User: The target is the bacterial SMC-Scp complex subunit ScpB.

Target sequence: MSTTDAVHALLFVADSPASVATLAAALQVEPGEVDAALERLEAKLEGGPIRLVKLAGGWQLSTRPEYAPILAAFLKPSRQRLSRALMEVLAIVAYRQPVTLAEIEAIRGVGCDYGIRSLLERRLVKEAGRKQAPGRPVLYATTDEFLHQFKMHDLTQLPAVDEGPLSLPT

Starting binder: MSDDDDEEFDIDSALEAEESIPPDSREGQIFRAAFALLLLMNGGIRFPINSPEYRALVEALRAERRQ

The predicted pose of the binder on its target:
């Protein structure tokens, strides 16, 4: 079994981007050997439907853009249960949790009280304690039901965001 | 009951709304994160936001919708 093939298999089953350090530890090889394997894997994947993507958290596999028409045809319209406003508030909570209503409103630029209440009723968001600040405002976070409905095992599987109001604070 | 919460946000409506949103704006960044969640829910798609594969999928979905 080559290191290149082993890295490929690990990336195929990974739940989130995998770092060189994580891959090296799993394979019991030096990080430099993983770096070389990733280069060979990228070359091996050339001309096929899958490519390597380097992200802040590591490496992952993705489909190439030229296959987008097949993916678009495969993604049938489904029954939608959430409005745009609710999905935007939910996204802010998902990426910035734990977060207060005031913080959500600052990011969105409009009032969100109704939206957060609706997400609580739908059990997609929960109260996750209170912030240590004047007024002790409620902190919000996503639920296990959110993870289930959005086909995730944990929050590391959220699509990566590099910059903007939803990037992780430093 | 507010009618704003009852508006459906499916792939078709999201594509229409995106056309009127400046792509580099705060509103645009929030919208794309909401759309990424929509893709997760409907197909398990986890493309990095604004990646080439993400943009190509959005364009292909628009082409499907015109039919």
């Amino acid at each position: 079994m080559s290191t290149t093939d082993a890295v490929h298999a690990l990336l195929f089953v990974a739940d989130s981007p995998a770092s060189v350090a994580t891959l090296a530890a799993a394979l019991q090889v030096e990080p430099g050997e993983v770096d070389a394997a990733l280069e060979r894997l990228e070359a091996k994947l050339e001309g096929g439907p899958i490519r390597l993507v380097k992200l802040a958290g590591g490496w992952q596999l993705s489909t190439r853009p030229e296959y987008a028409p097949i993916l678009a045809a495969f993604l049938k319209p489904s029954r939608q249960r959430l409005s745009r406003a609710l999905m935007e508030v939910l996204a802010i909570v998902a990426y910035r949790q734990p977060v207060t209503l005031a913080e959500i409103e600052a990011i969105r630029g409009v009032g969100c009280d109704y939206g957060i209440r609706s997400l609580l009723e739908r059990r997609l968001v929960k109260e996750a304690g209170r912030k240590q600040a004047p007024g002790r405002p409620v902190l919000y976070a996503t639920t296990d039901e959110f993870l289930h409905q959005f086909k995730m095992h944990d929050l590391t599987q959220l699509p990566a965001v590099d910059e903007g109001p939803l990037s992780l604070p430093t | 009951m507010s009618d704003d919460d009852d508006e459906e946000f499916d792939i078709d409506s999201a594509l229409e709304a995106e056309e009127s949103i400046p792509p580099d704006s705060r509103e645009g960044q929030i919208f794309r994160a909401a759309f990424a969640l929509l893709l997760l829910m409907n197909g398990g798609i986890r493309f990095p936001i604004n990646s080439p594969e993400y943009r190509a999928l959005v364009e292909a979905l628009r082409a499907e919708r015109r039919q």

Every structure and outcome here is predicted, with no measurements involved.

Should Glu8Leu/Ala33Leu/Glu53Leu/Leu61Asp be considered a downgrade from the start?

Model: Yes, a predicted downgrade. The variant has no reliable placement on the target. It gives up binder Glu53, which bonds to target Arg51 and Ser62, and puts a charge where binder Leu61 meets target Ala72. Either could hurt, but neither is isolated. The start remains the parent sequence, which only an improvement replaces.

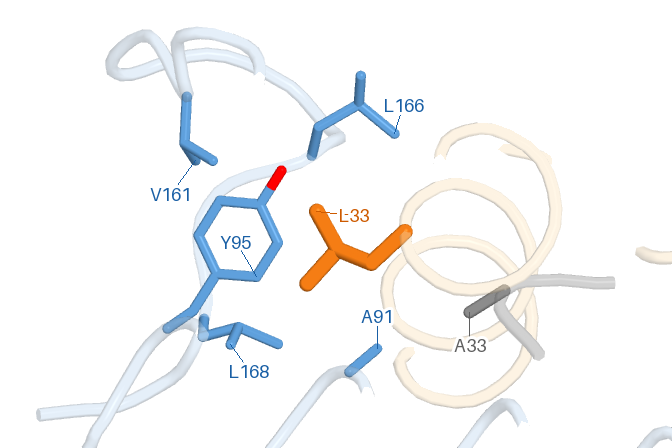
Ala33Leu, with the old side chain gray, the new one orange, and target Ala91, Tyr95 and Leu166 blue. The close-ups each come from a single predicted structure, whose polar contacts are dashed; the description keeps to bonds found in a majority of the models.

User: How does Glu8Pro look for binding?

Model: Promising: predicted binding improves. This loop position trades contact with target Gln80 for Arg81. Proline restricts the backbone and may steady the loop. The change joins the parent sequence.

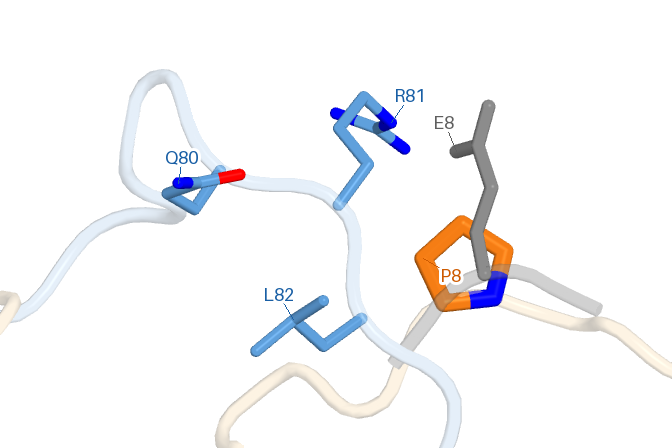
Glu8Pro beside target Gln80, Arg81 and Leu82.

User: Tell me plainly whether Glu7His/Ile30Leu/Gly43Val/Leu61Trp helps or harms binding.

Model: It harms predicted binding. In the binder's second helix, Leu30 keeps target Ile92 and Ile107 but leaves Glu88 and Pro165. Binder Trp61 gains a hydrogen bond to target Ala72, while binder Ile49 loses its backbone bond to target Ala160. No single change can be blamed.

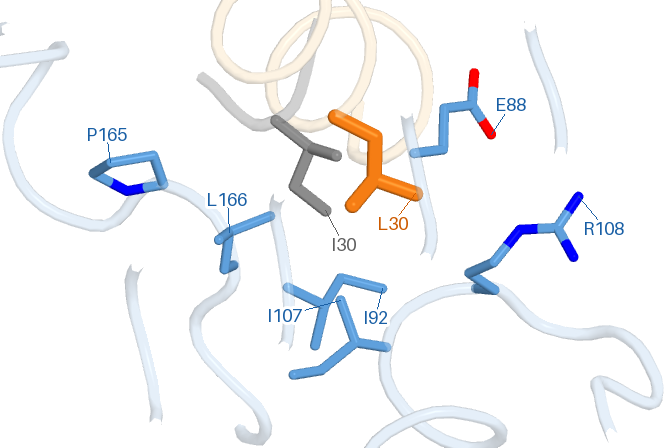
Ile30Leu among target Glu88, Ile92 and Ile107.

User: After Pro48Lys, does the binder attach better?

Model: Yes, it is predicted to. In this loop, proline only grazes target Ala160. Lysine lies against target Leu55 and Ala160 and forms a salt bridge with Asp162, so both its long stem and its charged tip seem useful. It is carried forward.

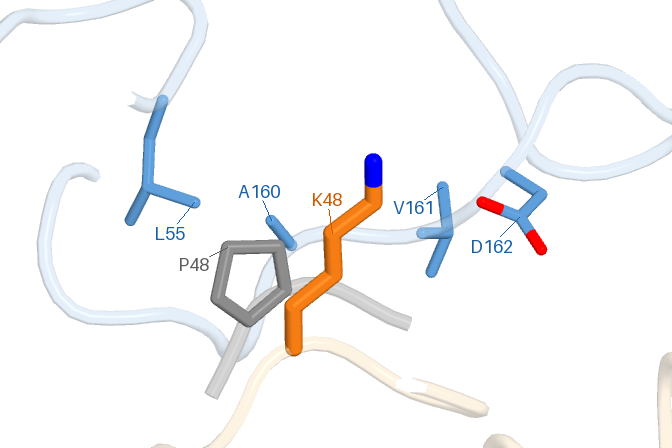
Pro48Lys with target Leu55, Ala160 and Asp162.

User: Consider Asn42Glu. Does it raise, lower or preserve binding?

Model: It lowers predicted binding. Asparagine, late in the second helix, hydrogen-bonds to target Ser78. Glutamate rests on target Pro77 instead, suggesting that the shorter, neutral amide fits better.

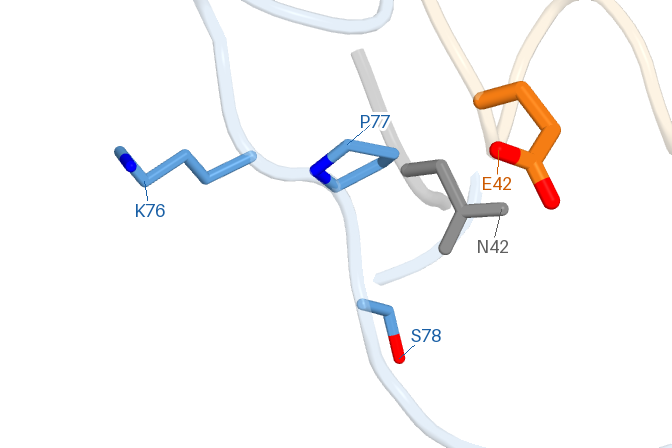
Asn42Glu near target Lys76, Pro77 and Ser78.

User: Does Ser2Ala/Asp5Ile/Glu7His/Phe47Ile favour binding or disfavour it?

Model: The prediction is that it disfavours it. Binder position 5 leaves target Tyr114, and positions 47 and 57 both lose target Leu71. Isoleucine may lack the phenyl ring's reach, though this round cannot separate the changes.

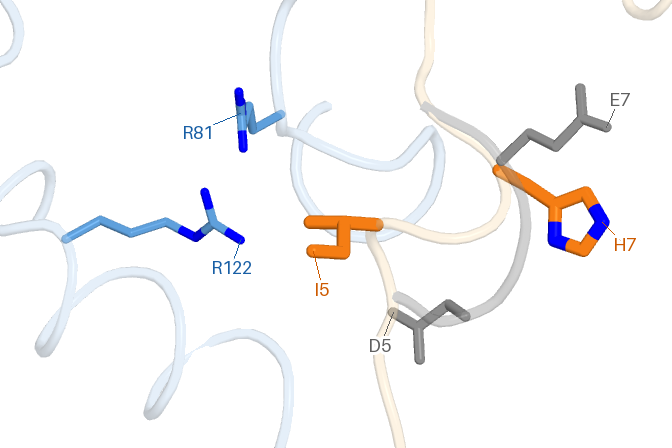
Asp5Ile/Glu7His with target Arg81 and Arg122, the old binder overlaid on the new pose.

User: Is Phe31Tyr a downgrade from the parent sequence?

Model: Yes, a computed downgrade. Both rings lie against target Arg84, and the contacts do not explain why the added hydroxyl hurts.

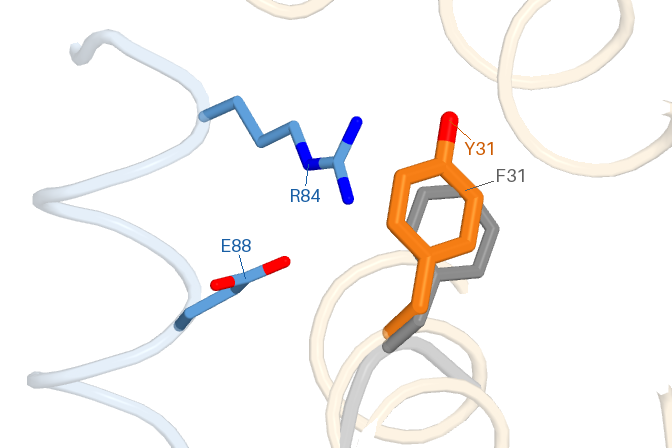
Phe31Tyr beside target Arg84 and Glu88.

User: How does Glu64Arg look?

Model: Unremarkable, with predicted binding about unchanged. This third-helix position moves from target Ala73 to Ala72 and hydrogen-bonds to its backbone, apparently an even trade. The parent sequence stays.

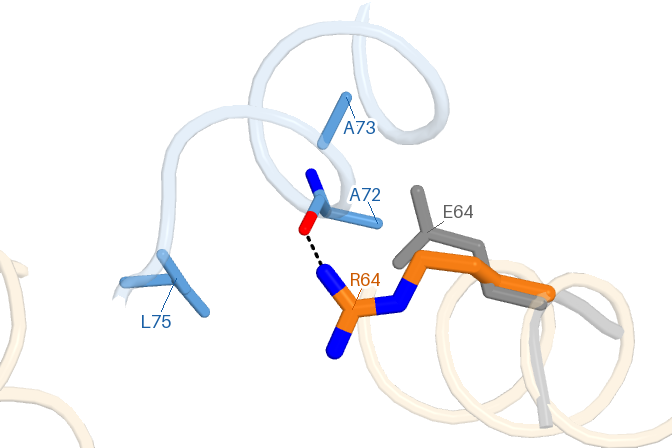
Glu64Arg near target Ala72, Ala73 and Leu75.

User: Does Asp3Ser/Ala17Asp/Glu53Leu/Leu61Ile help or harm?

Model: It harms predicted binding greatly. Binder Asp17 gains a salt bridge with target Arg84, but in the third helix, position 53 loses target Arg51 and Ser62, and position 61 loses target Ala72. Those losses plausibly outweigh the gain.

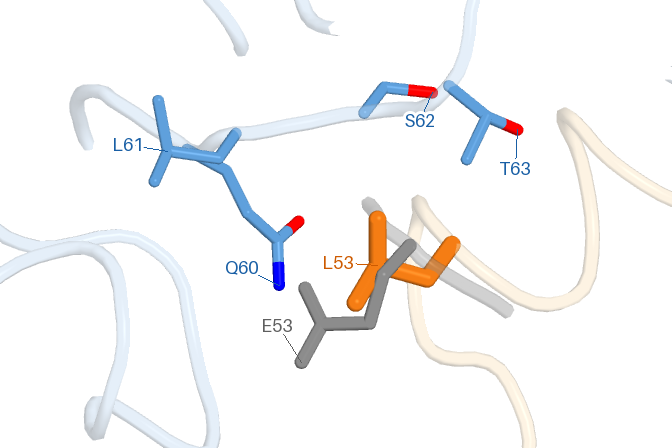
Glu53Leu with target Gln60, Ser62 and Thr63, the old binder overlaid on the new pose.

User: Does the binder attach better after Leu40Lys/Phe47Tyr/Lys48Leu/Glu53Gln?

Model: No, it is predicted to attach far less well, and no dependable pose emerges. The charges that pair with target Asp162 and Arg51 are gone, and lysine replaces a leucine nestled against nonpolar target Phe150, Met152 and Pro159. Any of these could contribute.

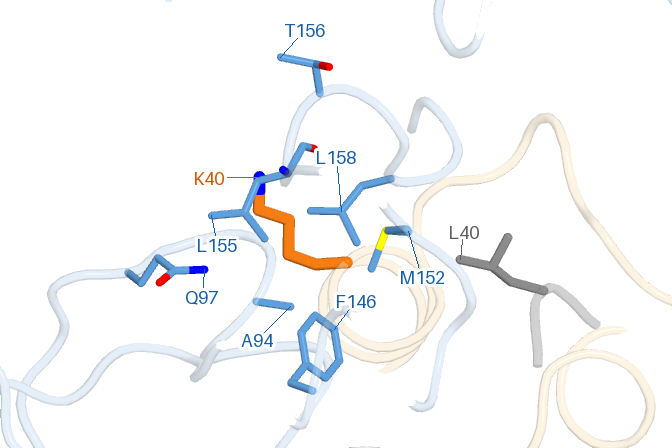
Leu40Lys overlaid on the earlier pose, near target Phe146, Met152 and Leu158.

User: Consider Asp5Ala/Asp10Thr/Met41Glu/Glu64Arg. Does it raise, lower or preserve binding?

Model: It raises predicted binding. Binder Thr10 meets target Ser78, whereas aspartate had no steady partner. Binder Glu41 keeps target Phe150 but loses Gln80 and Lys151, while nearby binder Leu37 gains target Met87 and Phe146. Credit cannot be assigned, and all four changes enter the parent sequence.

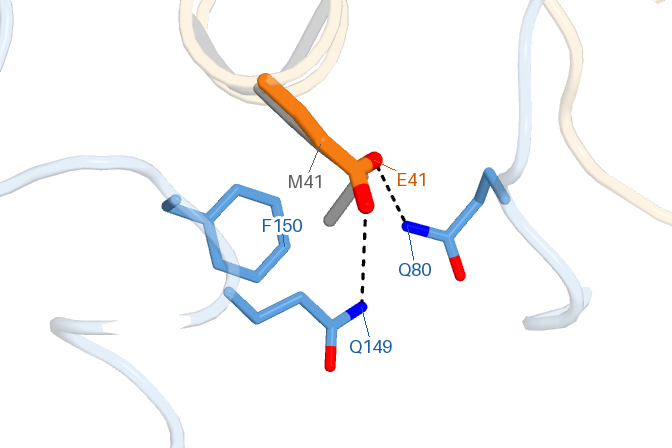
Met41Glu with target Gln80, Gln149 and Phe150.

User: In this new parent sequence, does Asn42Glu favour binding or disfavour it?

Model: It strongly disfavours modelled binding. Asparagine sits against target Ser78, while glutamate only skims that loop. The hydrogen bond is already absent in this parent sequence, so length or charge may better explain both setbacks.

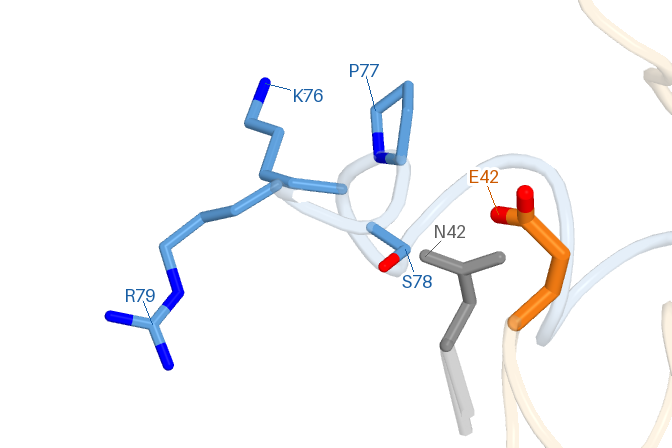
Asn42Glu along target Lys76 to Arg79.

User: Should Ala5Asp/Leu40Met/Lys48Pro/Leu57Tyr count as a downgrade?

Model: Yes, a large predicted downgrade. Binder position 48 loses its salt bridge to target Asp162, and position 40 trades target Phe150 for Pro159. Undoing the helpful lysine probably contributes, though the other changes may too.

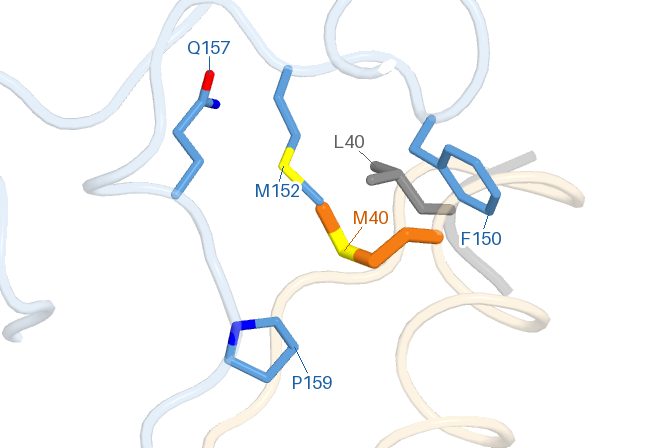
Leu40Met among target Phe150, Met152 and Pro159.

User: How does Ser20Arg look for binding?

Model: Unremarkable: computed binding is about the same. Neither side chain at this first-helix position holds a contact with the target.

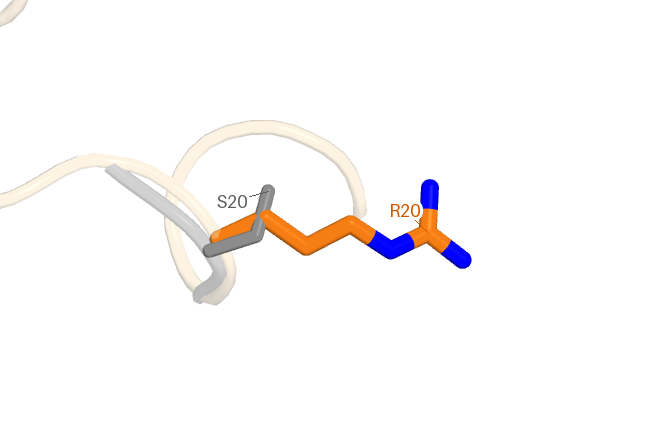
Ser20Arg, with no target residue close enough to draw.

User: Tell me whether Asp4Ser/Ala5Asp/Glu7Lys/Glu41Met helps or harms.

Model: Neither, really, in the prediction. Binder Asp5 makes a backbone hydrogen bond to target Ser83, and Met41 regains target Gln80, but binder Leu37 loses target Met87. Reverting positions 5 and 41 at little apparent cost hints that Thr10 mattered in the earlier gain, without isolating it.

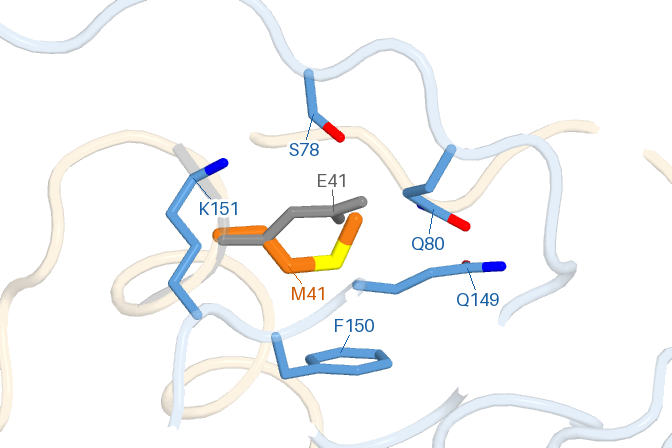
Glu41Met with target Gln80, Phe150 and Lys151.

User: After Pro8Tyr/Thr10Asp/Gln29Glu/Arg46Ala, does the binder attach better?

Model: No, it is expected to attach less well. Alanine cannot make binder Arg46's hydrogen bonds to the backbone of target Lys151 and Gln157, and binder Asp10 only brushes target Ser78. Losing proline's stiffness may also matter.

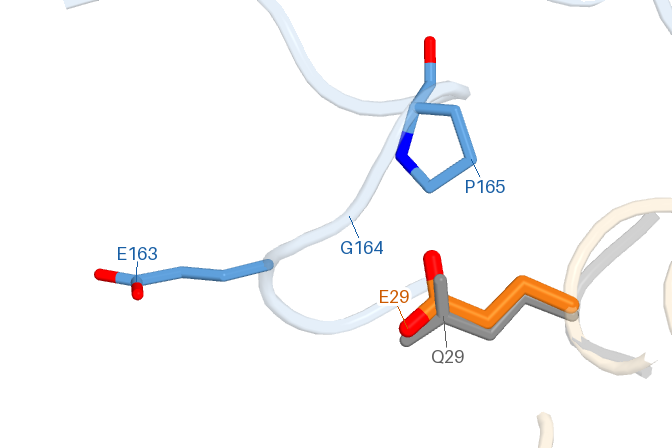
Gln29Glu beside target Glu163, Gly164 and Pro165.

User: Consider Glu7Arg. Does it raise, lower or preserve binding?

Model: It roughly preserves predicted binding. Either loop residue only grazes target Leu82, Ser83 and Arg84, which may be why reversing the charge matters little.

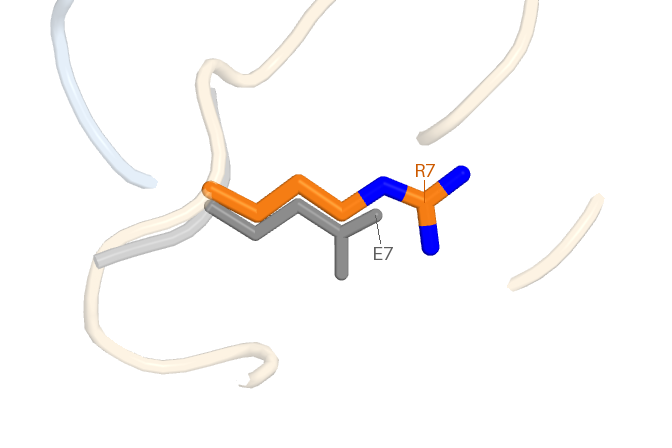
Glu7Arg, with no target residue near enough to show.

User: Does Arg46Asp favour binding or disfavour it?

Model: It strongly disfavours predicted binding. Arginine reaches from its loop to the backbone of target Lys151 and Gln157, whereas aspartate finds no lasting contact. Its short, negative side chain cannot donate hydrogen bonds to backbone carbonyls, a likely reason that also fits the alanine round.

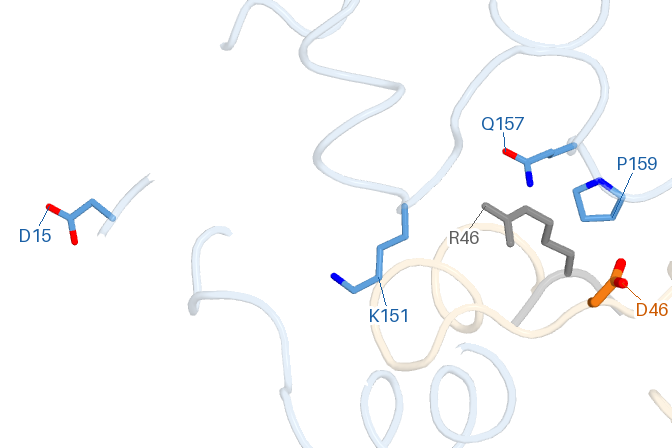
Arg46Asp with target Asp15, Lys151, Gln157 and Pro159.

User: Is Glu7Asp/Gln29His/Leu57Gln/Leu61Val a downgrade?

Model: Yes, a predicted downgrade. The pose shifts, and binder positions 57 and 61 lose the patch formed by target Leu71, Ala72 and Leu75. Polar glutamine and shorter valine probably cover it poorly, though neither is tested alone. Binder position 29 still meets target Pro165.

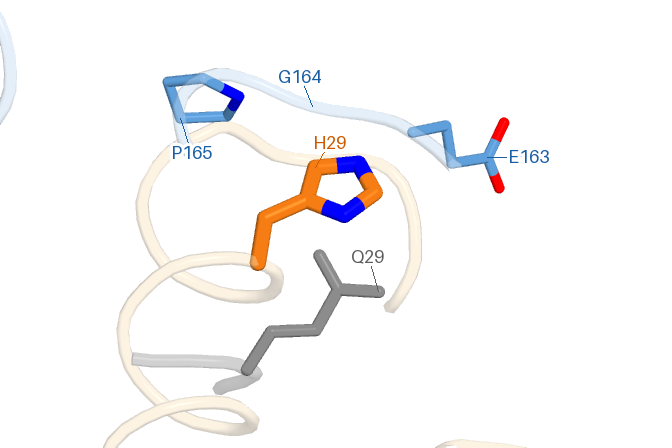
Gln29His beside target Glu163, Gly164 and Pro165.

User: Which design is best overall?

Model: The one carrying Asp5Ala/Glu8Pro/Asp10Thr/Met41Glu/Pro48Lys/Glu64Arg. It is predicted to bind far better than the start, with a confidently modelled interface.

Final sequence: MSDDADEPFTIDSALEAEESIPPDSREGQIFRAAFALLLLENGGIRFKINSPEYRALVEALRARRRQ

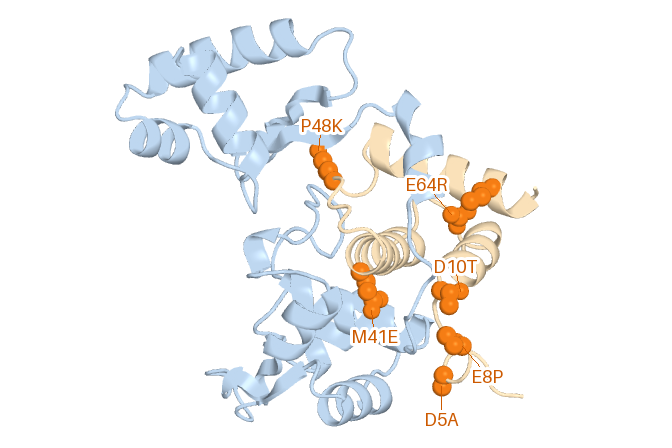
The final complex, with the target pale blue, the binder pale orange and the changed side chains as orange spheres.

User: What does this target want from a binder?

Model: The predictions favour a largely nonpolar face on the second helix, with binder Ile30, Leu37 and Leu40 covering target Ile92, Met87, Phe150 and Met152. Binder Phe47, Leu57 and Leu61 cover another nonpolar patch around target Leu71 and Ala72, and acidic Glu53 pairs with target Arg51. These preferences rest on modelled contacts and combined changes. Binder Phe9 and Ile49, never varied, add backbone bonds to target Leu82 and Ala160.

Single changes give firmer guidance. They favour long, positive side chains at binder positions 46 and 48, reaching the target's backbone and its Asp162. They also favour proline over glutamate at 8, phenylalanine over tyrosine at 31, and asparagine at 42 beside target Ser78. Binder positions 7 and 20 appear tolerant.

The predictions argue against acidic residues at binder positions 42 and 46 and, less certainly, against removing the charge at 53 or replacing the interface leucines with polar or shorter side chains.